Editing a minibinder against an Hpt domain protein

The target is an Hpt domain protein from Acaryochloris: MNSWPSITPISIDRTLLHEYSDGDRNFEQELLHLFVDDTQQHLANLKAAISDQNFDIATREAHHIKGASAHVGAVAMFAIAAEIETLIKQKSTSPSLPLLSQLETAYQDVIGMTEQWDQESTTLS

The starting design is a 66-residue minibinder: MTREEKLKIMREAAKKRMLEAGYLEEDNVEDFDESFDDGAEPYPDSVIERFMKNHPRLVKEFLEKQ

This is the structural model for those sequences.
């Protein structure tokens, strides 16, 4: 099939996370939990900054989420946060609102994946 | 190594994997490098040390470039 996917973002590229942890499953779980806990506040900050048209804060928050997402292989959040950051640097707030909603959805998917990984870890102990 | 040097190793590992997998385009590499403020990562020292323990080759490569 030569058609490009319509950017059907996967929540986490498990191969990337596995390579980053060097196959240390407990480390993968720790990285995911740290990402989820850290990102909750930064996502809230981003949403507030966009609403307040505080471009400097919005840029920094999107920037942080983008970088943190790359560390754990949260590739959907990485791509969405990068696009939001680009739009905010151009002071284009209205187009960023649908992307913010997509980012929130992708974040919830990562939470679900993290819970799934917790179950896998528990069955091995 | 300092915390900043260890974080640099972690950032470069993430960048390389994102490039190789096609999630990061060459045109955006400079933007990616700027996406990390020094020390902005939320990692406690235990996480950083565990990454270093899991990647001795990356540590060796970094030290050889010094």
């Amino acid at each position: 099939m030569n058609s490009w996917p319509s950017i059907t973002p996967i929540s986490i590229d498990r191969t990337l996370l596995h390579e980053y942890s060097d196959g240390d499953r407990n480390f993968e779980q720790e990285l995911l939990h740290l990402f989820v806990d850290d990102t909750q506040q930064h996502l809230a900050n981003l949403k507030a900054a966009i609403s307040d048209q505080n471009f400097d804060i919005a840029t920094r928050e999107a920037h942080h989420i983008k970088g943190a997402s790359a560390h754990v292989g949260a590739v959907a959040m990485f791509a969405i946060a990068a696009e939001i950051e680009t739009l905010i640097k151009q002071k284009s707030t209205s187009p960023s609102l649908p992307l913010l909603s997509q980012l929130e959805t992708a974040y919830q998917d990562v939470i679900g994946m993290t819970e799934q990984w917790d179950q896998e870890s528990t069955t091995l102990s | 190594m300092t915390r900043e040097e260890k974080l640099k190793i972690m950032r470069e590992a993430a960048k390389k994997r994102m490039l190789e997998a096609g999630y990061l385009e060459e045109d955006n590499v400079e933007d990616f490098d700027e996406s990390f403020d020094d020390g902005a990562e939320p990692y406690p020292d235990s996480v950083i040390e565990r990454f270093m323990k899991n990647h001795p080759r990356l540590v060796k490569e970094f030290l050889e470039k010094q």

The site is mostly helical. The binder's first helix and following loop meet target Leu16, Tyr20, Val75 and Phe78. Its second helix runs from target His63 to His71, and its third lies over target Phe27 and Leu34, beside the acidic Asp24 and Glu30. All structures and binding effects here are computed predictions, with no experimental measurements behind them. Each trial edits the binder and is compared with the reference, the best design so far, initially the starting one.

Trial 1 combines F32S and Y43H and is predicted to be very harmful. In the reference, binder Phe32 in the second helix rests against target Ala70 and Phe78, while loop residue Tyr43 touches target Leu34 and His71. The variant cannot be placed reliably. Smaller, more polar side chains plausibly give up nonpolar contact, but either edit could be responsible.

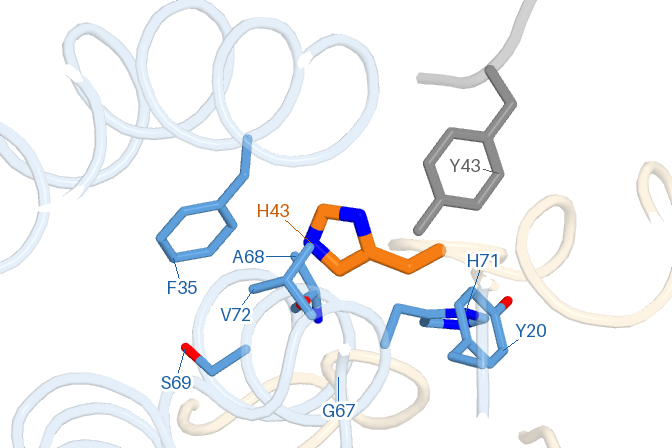
Y43H, laid onto the reference pose near target Tyr20, Gly67 and His71, with the old side chain gray, the new one orange and target residues blue. Dashes in these pictures mark polar contacts in a single prediction; only those that persist from model to model count as bonds in the text.

Trial 2 makes R50E and F51L in the third helix, and the pair is predicted to impair binding. Binder Arg50 forms salt bridges with target Asp24 and Glu30, so glutamate puts like charges together. Binder Leu51 keeps the phenylalanine's contact with target Phe27 but no longer reaches Tyr20. Repulsion and lost packing may both contribute.

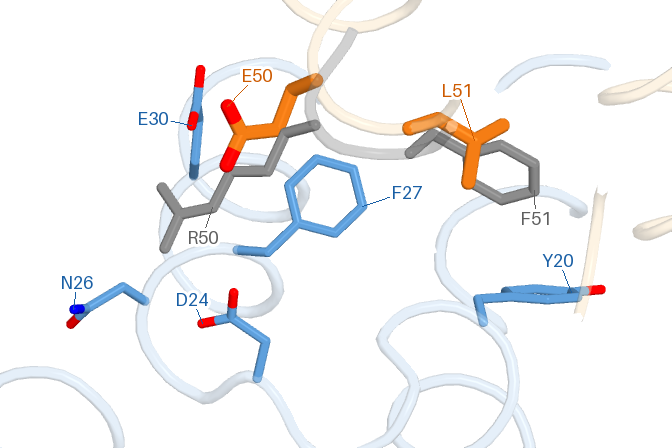
R50E and F51L beside target Tyr20, Asp24, Phe27 and Glu30.

In trial 3, M18L with D31N is predicted to be harmless, and the reference stays. Leu18, in the binder's first helix, still meets target Ala70 and Phe78 but misses Val75. In the second helix, Asn31 trades salt bridges with target Lys66 and Lys89 for hydrogen bonding to Lys66. It also removes a like charge near target Glu85, which may offset the loss.

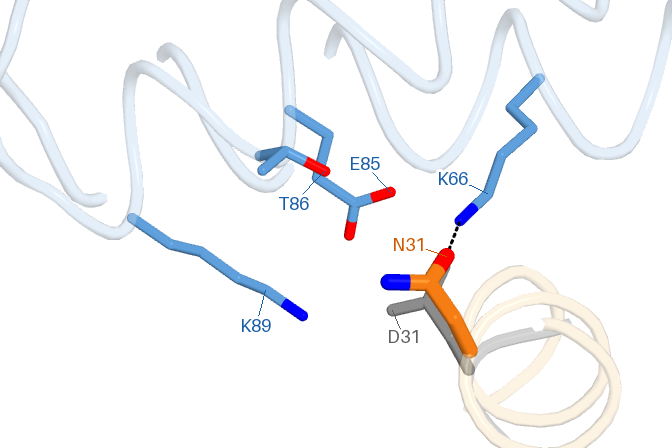
D31N near target Lys66, Glu85 and Lys89.

Trial 4, D31Q with F36N, leaves predicted binding about unchanged. Binder Gln31 hydrogen-bonds to target Lys66 and Thr86, while binder Glu34 picks up the salt bridge to Lys89. In the same helix, Asn36 loses the phenylalanine's contacts with target Gly67 and His71. That ring seems dispensable here, unless the other changes compensate.

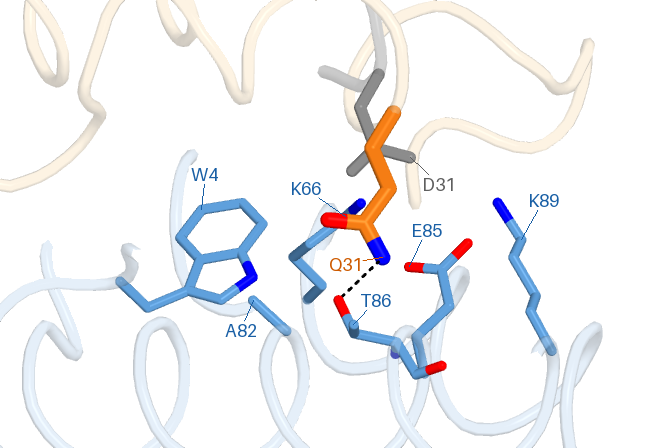
D31Q near target Lys66, Glu85, Thr86 and Lys89.

A40S and E41Q, in trial 5, are predicted to be harmless. At the end of the binder's second helix, Ser40 turns a glancing contact with target His64 into a hydrogen bond. Loop residue 41 only grazes the target in either form. An exposed hydrogen bond competes with water, which may explain the lack of gain.

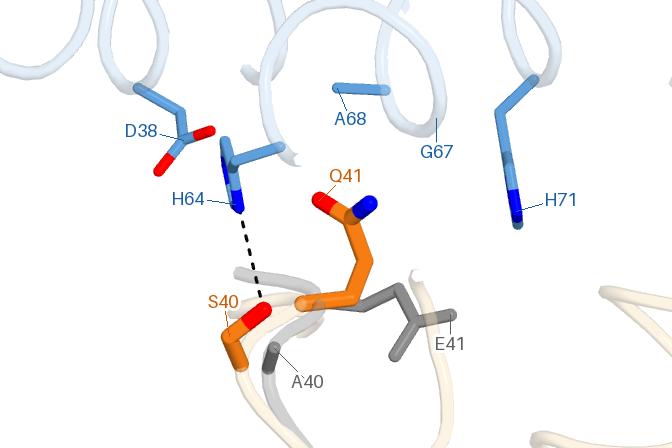
A40S and E41Q near target His64, Gly67, Ala68 and His71.

Trial 6 pairs M18R with E34H and is predicted to impair binding severely. Binder Met18 lies against target Ala70, Val75 and Phe78, and binder Glu34 has a backbone hydrogen bond with target His63. No dependable pose emerges for the variant. Forcing a charged arginine into a nonpolar patch is a likely cause.

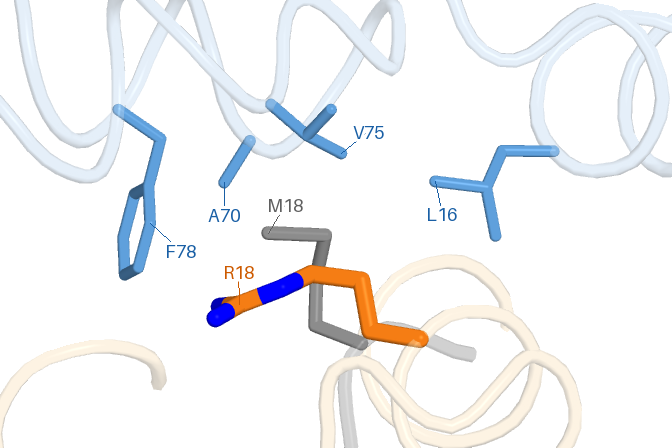
M18R among target Leu16, Ala70, Val75 and Phe78.

For trial 7, Y23Q with F32Y, the predicted effect is harmful. Binder loop residue Tyr23 hydrogen-bonds to target Asp13 and covers Leu16 and Val75, whereas glutamine retains only Val75. Binder Tyr32 still meets target Ala70 and Phe78. The lost contacts point toward position 23, though the added hydroxyl at 32 could also carry a cost.

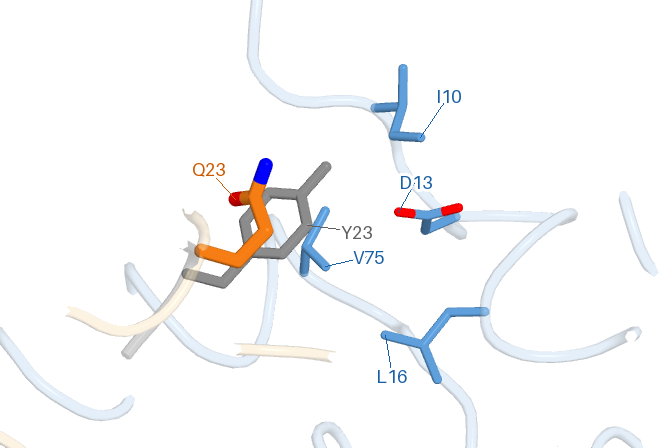
Y23Q beside target Asp13, Leu16 and Val75.

Trial 8 brings together E34H and R50L, which are predicted to be harmless. Binder His34 keeps the backbone hydrogen bond with target His63, making M18R the stronger suspect in trial 6. Binder Leu50 gives up the salt bridges but stays against target Phe27. Trial 2 therefore probably suffered from the added negative charge or from F51L, more than from losing arginine.

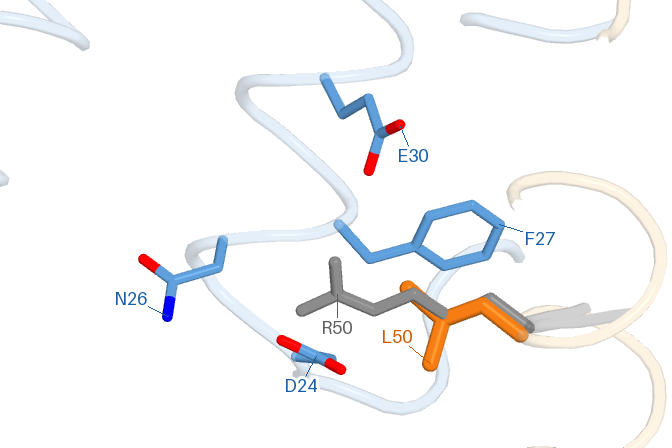
R50L near target Asp24, Phe27 and Glu30.

Trial 9 makes the loop edits Y23L and H55Y and is predicted to impair binding. Leucine cannot supply binder Tyr23's hydrogen bond to target Asp13, and tyrosine may disturb binder His55's bond to the backbone of target Tyr20. The variant's placement is too uncertain to check either idea.

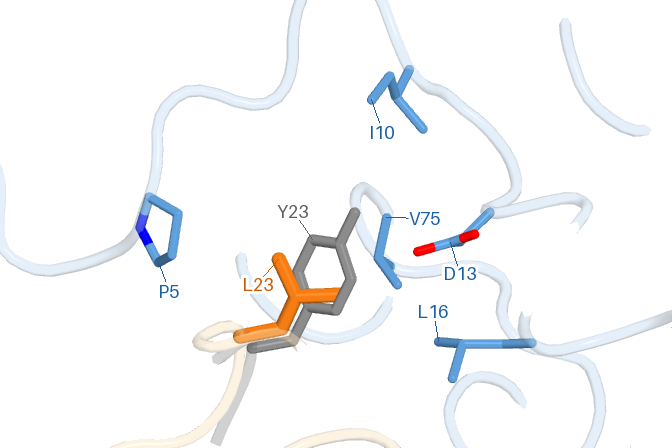
Y23L near target Asp13, Leu16 and Val75.

In trial 10, R17A and Y43A bring no clear change in predicted binding. Arg17, in the binder's first helix, hydrogen-bonds to the backbone of target Leu16 and leans on Glu19 and Tyr20; alanine merely brushes the surface. Binder Ala43 loses touch with target Leu34 and His71. Neither large side chain appears essential, which shifts suspicion in trial 1 toward F32S.

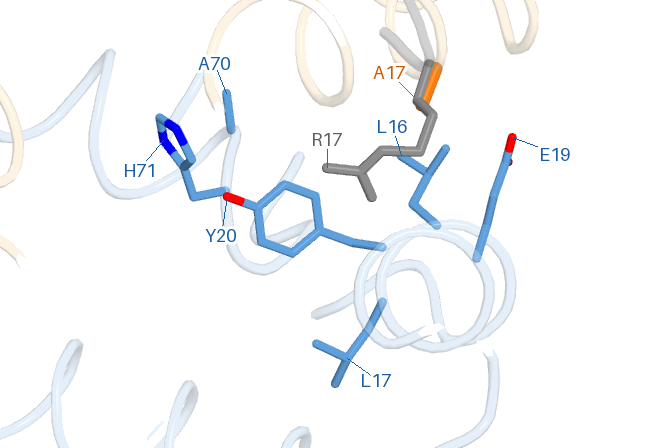
R17A near target Leu16, Glu19 and Tyr20.

Trial 11 makes S35A and D38F in the second helix and is predicted to improve binding. Binder Ala35 keeps serine's contacts with target His63. Binder Asp38 has no persistent partner, whereas Phe38 lies against target Arg60, His63 and His64, with a backbone hydrogen bond to His64. The ring's added surface is a plausible benefit, though alanine may also help by favoring the helix. This variant becomes the reference.

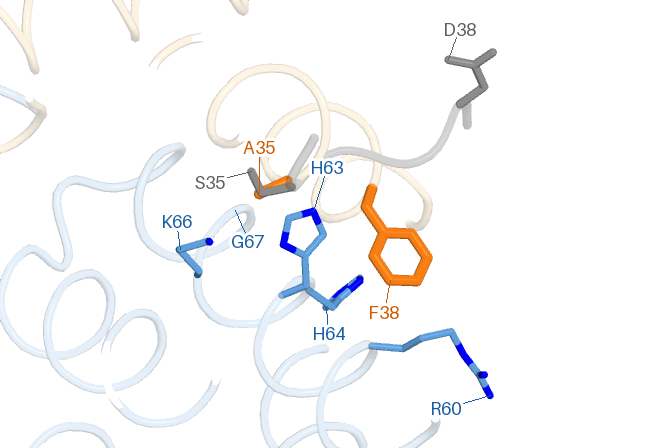
S35A and D38F beside target Arg60, His63 and His64.

F32M with A35N, in trial 12, is predicted to be harmful. Binder Met32 loses the ring's contacts with target Ala70 and Phe78, and binder Asn35 comes away from target His63. Binder Asp31's salt bridge with target Lys66 also disappears. This stretch of helix seems to disengage, and either edit could be the cause.

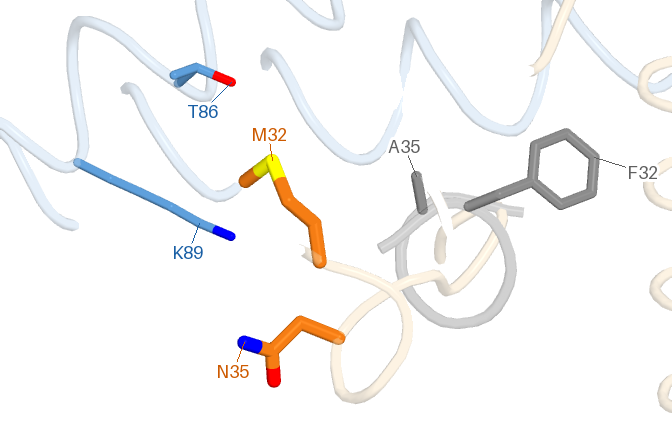
F32M and A35N near target Thr86 and Lys89, with the old binder laid onto the new pose.

Trial 13 combines A14Q and G39A and is predicted to improve binding greatly. In the binder's first helix, Gln14 keeps alanine's contact with target Tyr20 and adds a hydrogen bond to the backbone of Ala70. In the second, Gly39 only skims the target, while Ala39 settles against target His64, Gly67 and Ala68. A methyl group suits this shallow surface and usually steadies a helix. The edits share the credit, and both enter the reference.

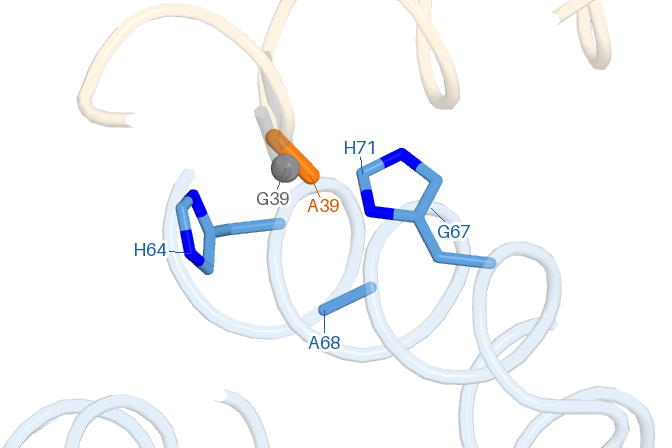
G39A against target His64, Gly67 and Ala68.

Trial 14, A35I with V47I, is predicted to impair binding. Binder Ile35 extends beyond target His63 to Lys66 and Gly67, and Ile47 in the third helix extends beyond target Phe27 to Glu30 and Leu34. Meanwhile, binder Met10 and Phe36 lose target Tyr20, and binder Ala39 loses target His64. The extra bulk may displace neighboring contacts.

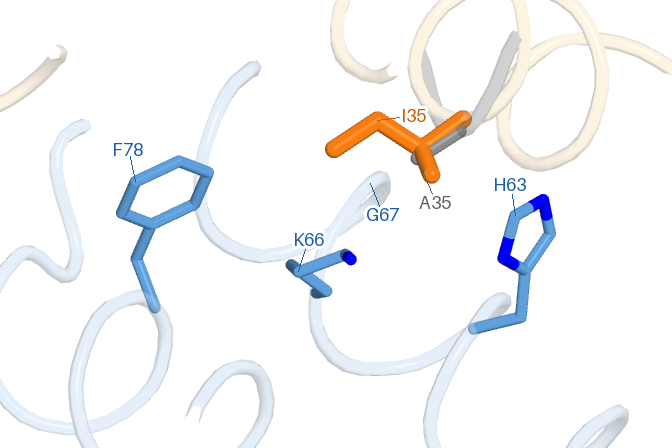
A35I near target His63, Lys66 and Gly67.

The edits of trial 15, R17L and E41K, are predicted to be harmless. Binder Leu17 still touches target Leu16 and Glu19 but forfeits the salt bridge and backbone hydrogen bond that arginine now makes with Glu19. Binder residue 41 has no lasting target contact with either charge, which probably explains why reversal is tolerated.

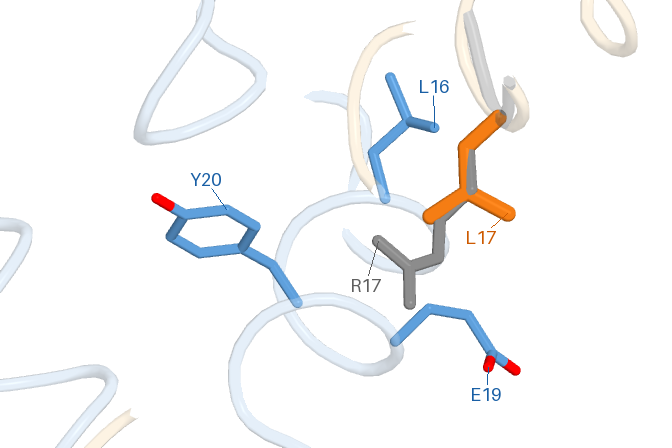
R17L beside target Leu16, Glu19 and Tyr20.

Trial 16 pairs R17L with F36W, and predicted binding holds about level. Binder Leu17 again gives up the polar bonds to target Glu19, this time also reaching Tyr20. Binder Trp36 preserves the contact and backbone hydrogen bond with target His71 but loses Tyr20. The larger ring offers no evident advantage.

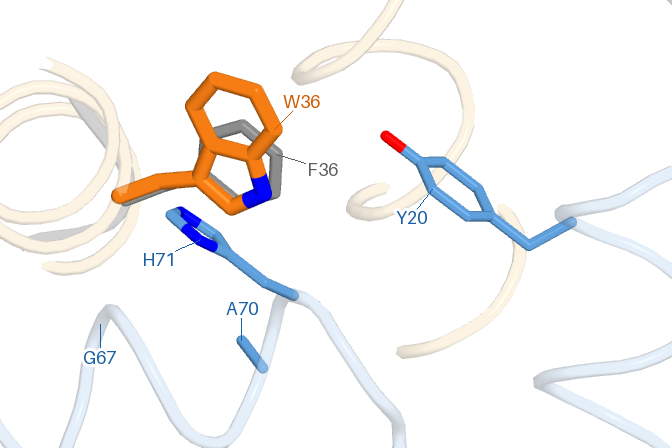
F36W near target Tyr20, Ala70 and His71.

In trial 17, R17L with Y43L is predicted to be helpful. Binder Leu17 lies against target Leu16, Glu19 and Tyr20. Binder Leu43 stays on target His71, losing tyrosine's hydrogen bond to it and the contact with target Leu34. Elsewhere, binder Ala13 gains target Tyr20, and binder Leu24 gains target Phe78. The neutral R17L pairings point to Y43L or the combination, although the contacts do not clearly explain the gain. Both edits join the reference.

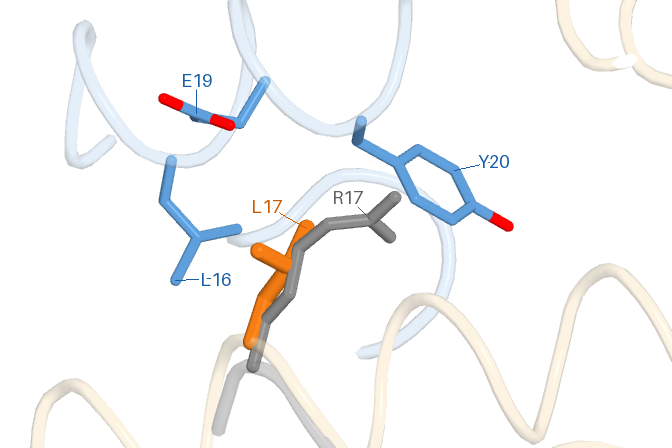
R17L against target Leu16, Glu19 and Tyr20.

Trial 18 makes Q14A and A35Q and is predicted to be very harmful. Binder Ala14 keeps target Tyr20 but loses the hydrogen bond to Ala70's backbone. Binder Gln35 adds contact with target Gly67 and a hydrogen bond to Lys66, while binder Phe36 loses target Ala70. The result fits a useful Gln14, a cramped position 35, or both.

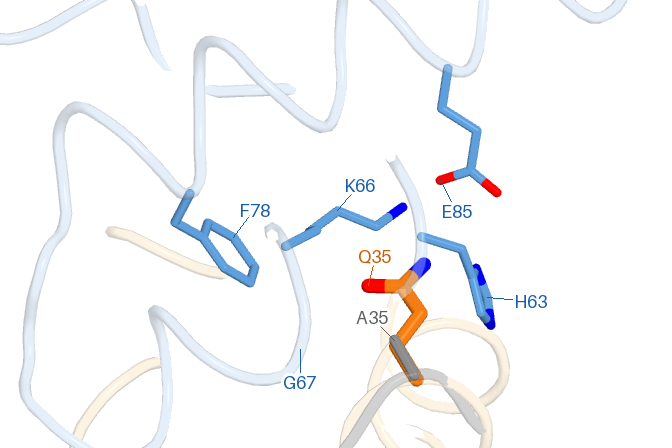
A35Q near target His63, Lys66 and Gly67.

The best design overall comes from trial 17. It carries A14Q, R17L, S35A, D38F, G39A and Y43L, has a confidently modelled interface, and is predicted to bind far better than the start: MTREEKLKIMREAQKKLMLEAGYLEEDNVEDFDEAFDFAAEPLPDSVIERFMKNHPRLVKEFLEKQ

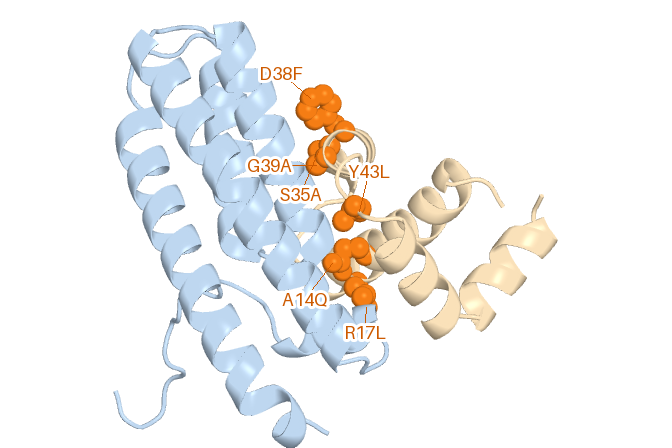
The final complex, with the target pale blue, the binder pale orange and side chains that differ from the start as orange spheres.

For this target, the predictions favor nonpolar coverage with a few well-placed hydrogen bonds, though paired edits make each assignment an inference. The binder's core appears to be Phe32 and a nonpolar residue 18 at target Phe78, Tyr23 at target Asp13, Leu16 and Val75, and Phe51 at target Tyr20 and Phe27. The favored additions are glutamine at 14 to reach the backbone of target Ala70, an aromatic ring at 38 over target His63 and His64, and alanine at 35 and 39, where the helices approach closely. Leucines at 17 and 43 are favored together, while binder positions 31, 34, 36, 40 and 41 tolerate the changes tried in at least some pairings.

The predictions argue against arginine at binder position 18, an acid at 50 facing target Asp24 and Glu30, residues larger than serine at 35, and replacing Tyr23 or Phe32. Salt bridges at binder positions 17, 31 and 50 appear expendable, so fitting the target's surface seems to matter more than pairing its charges.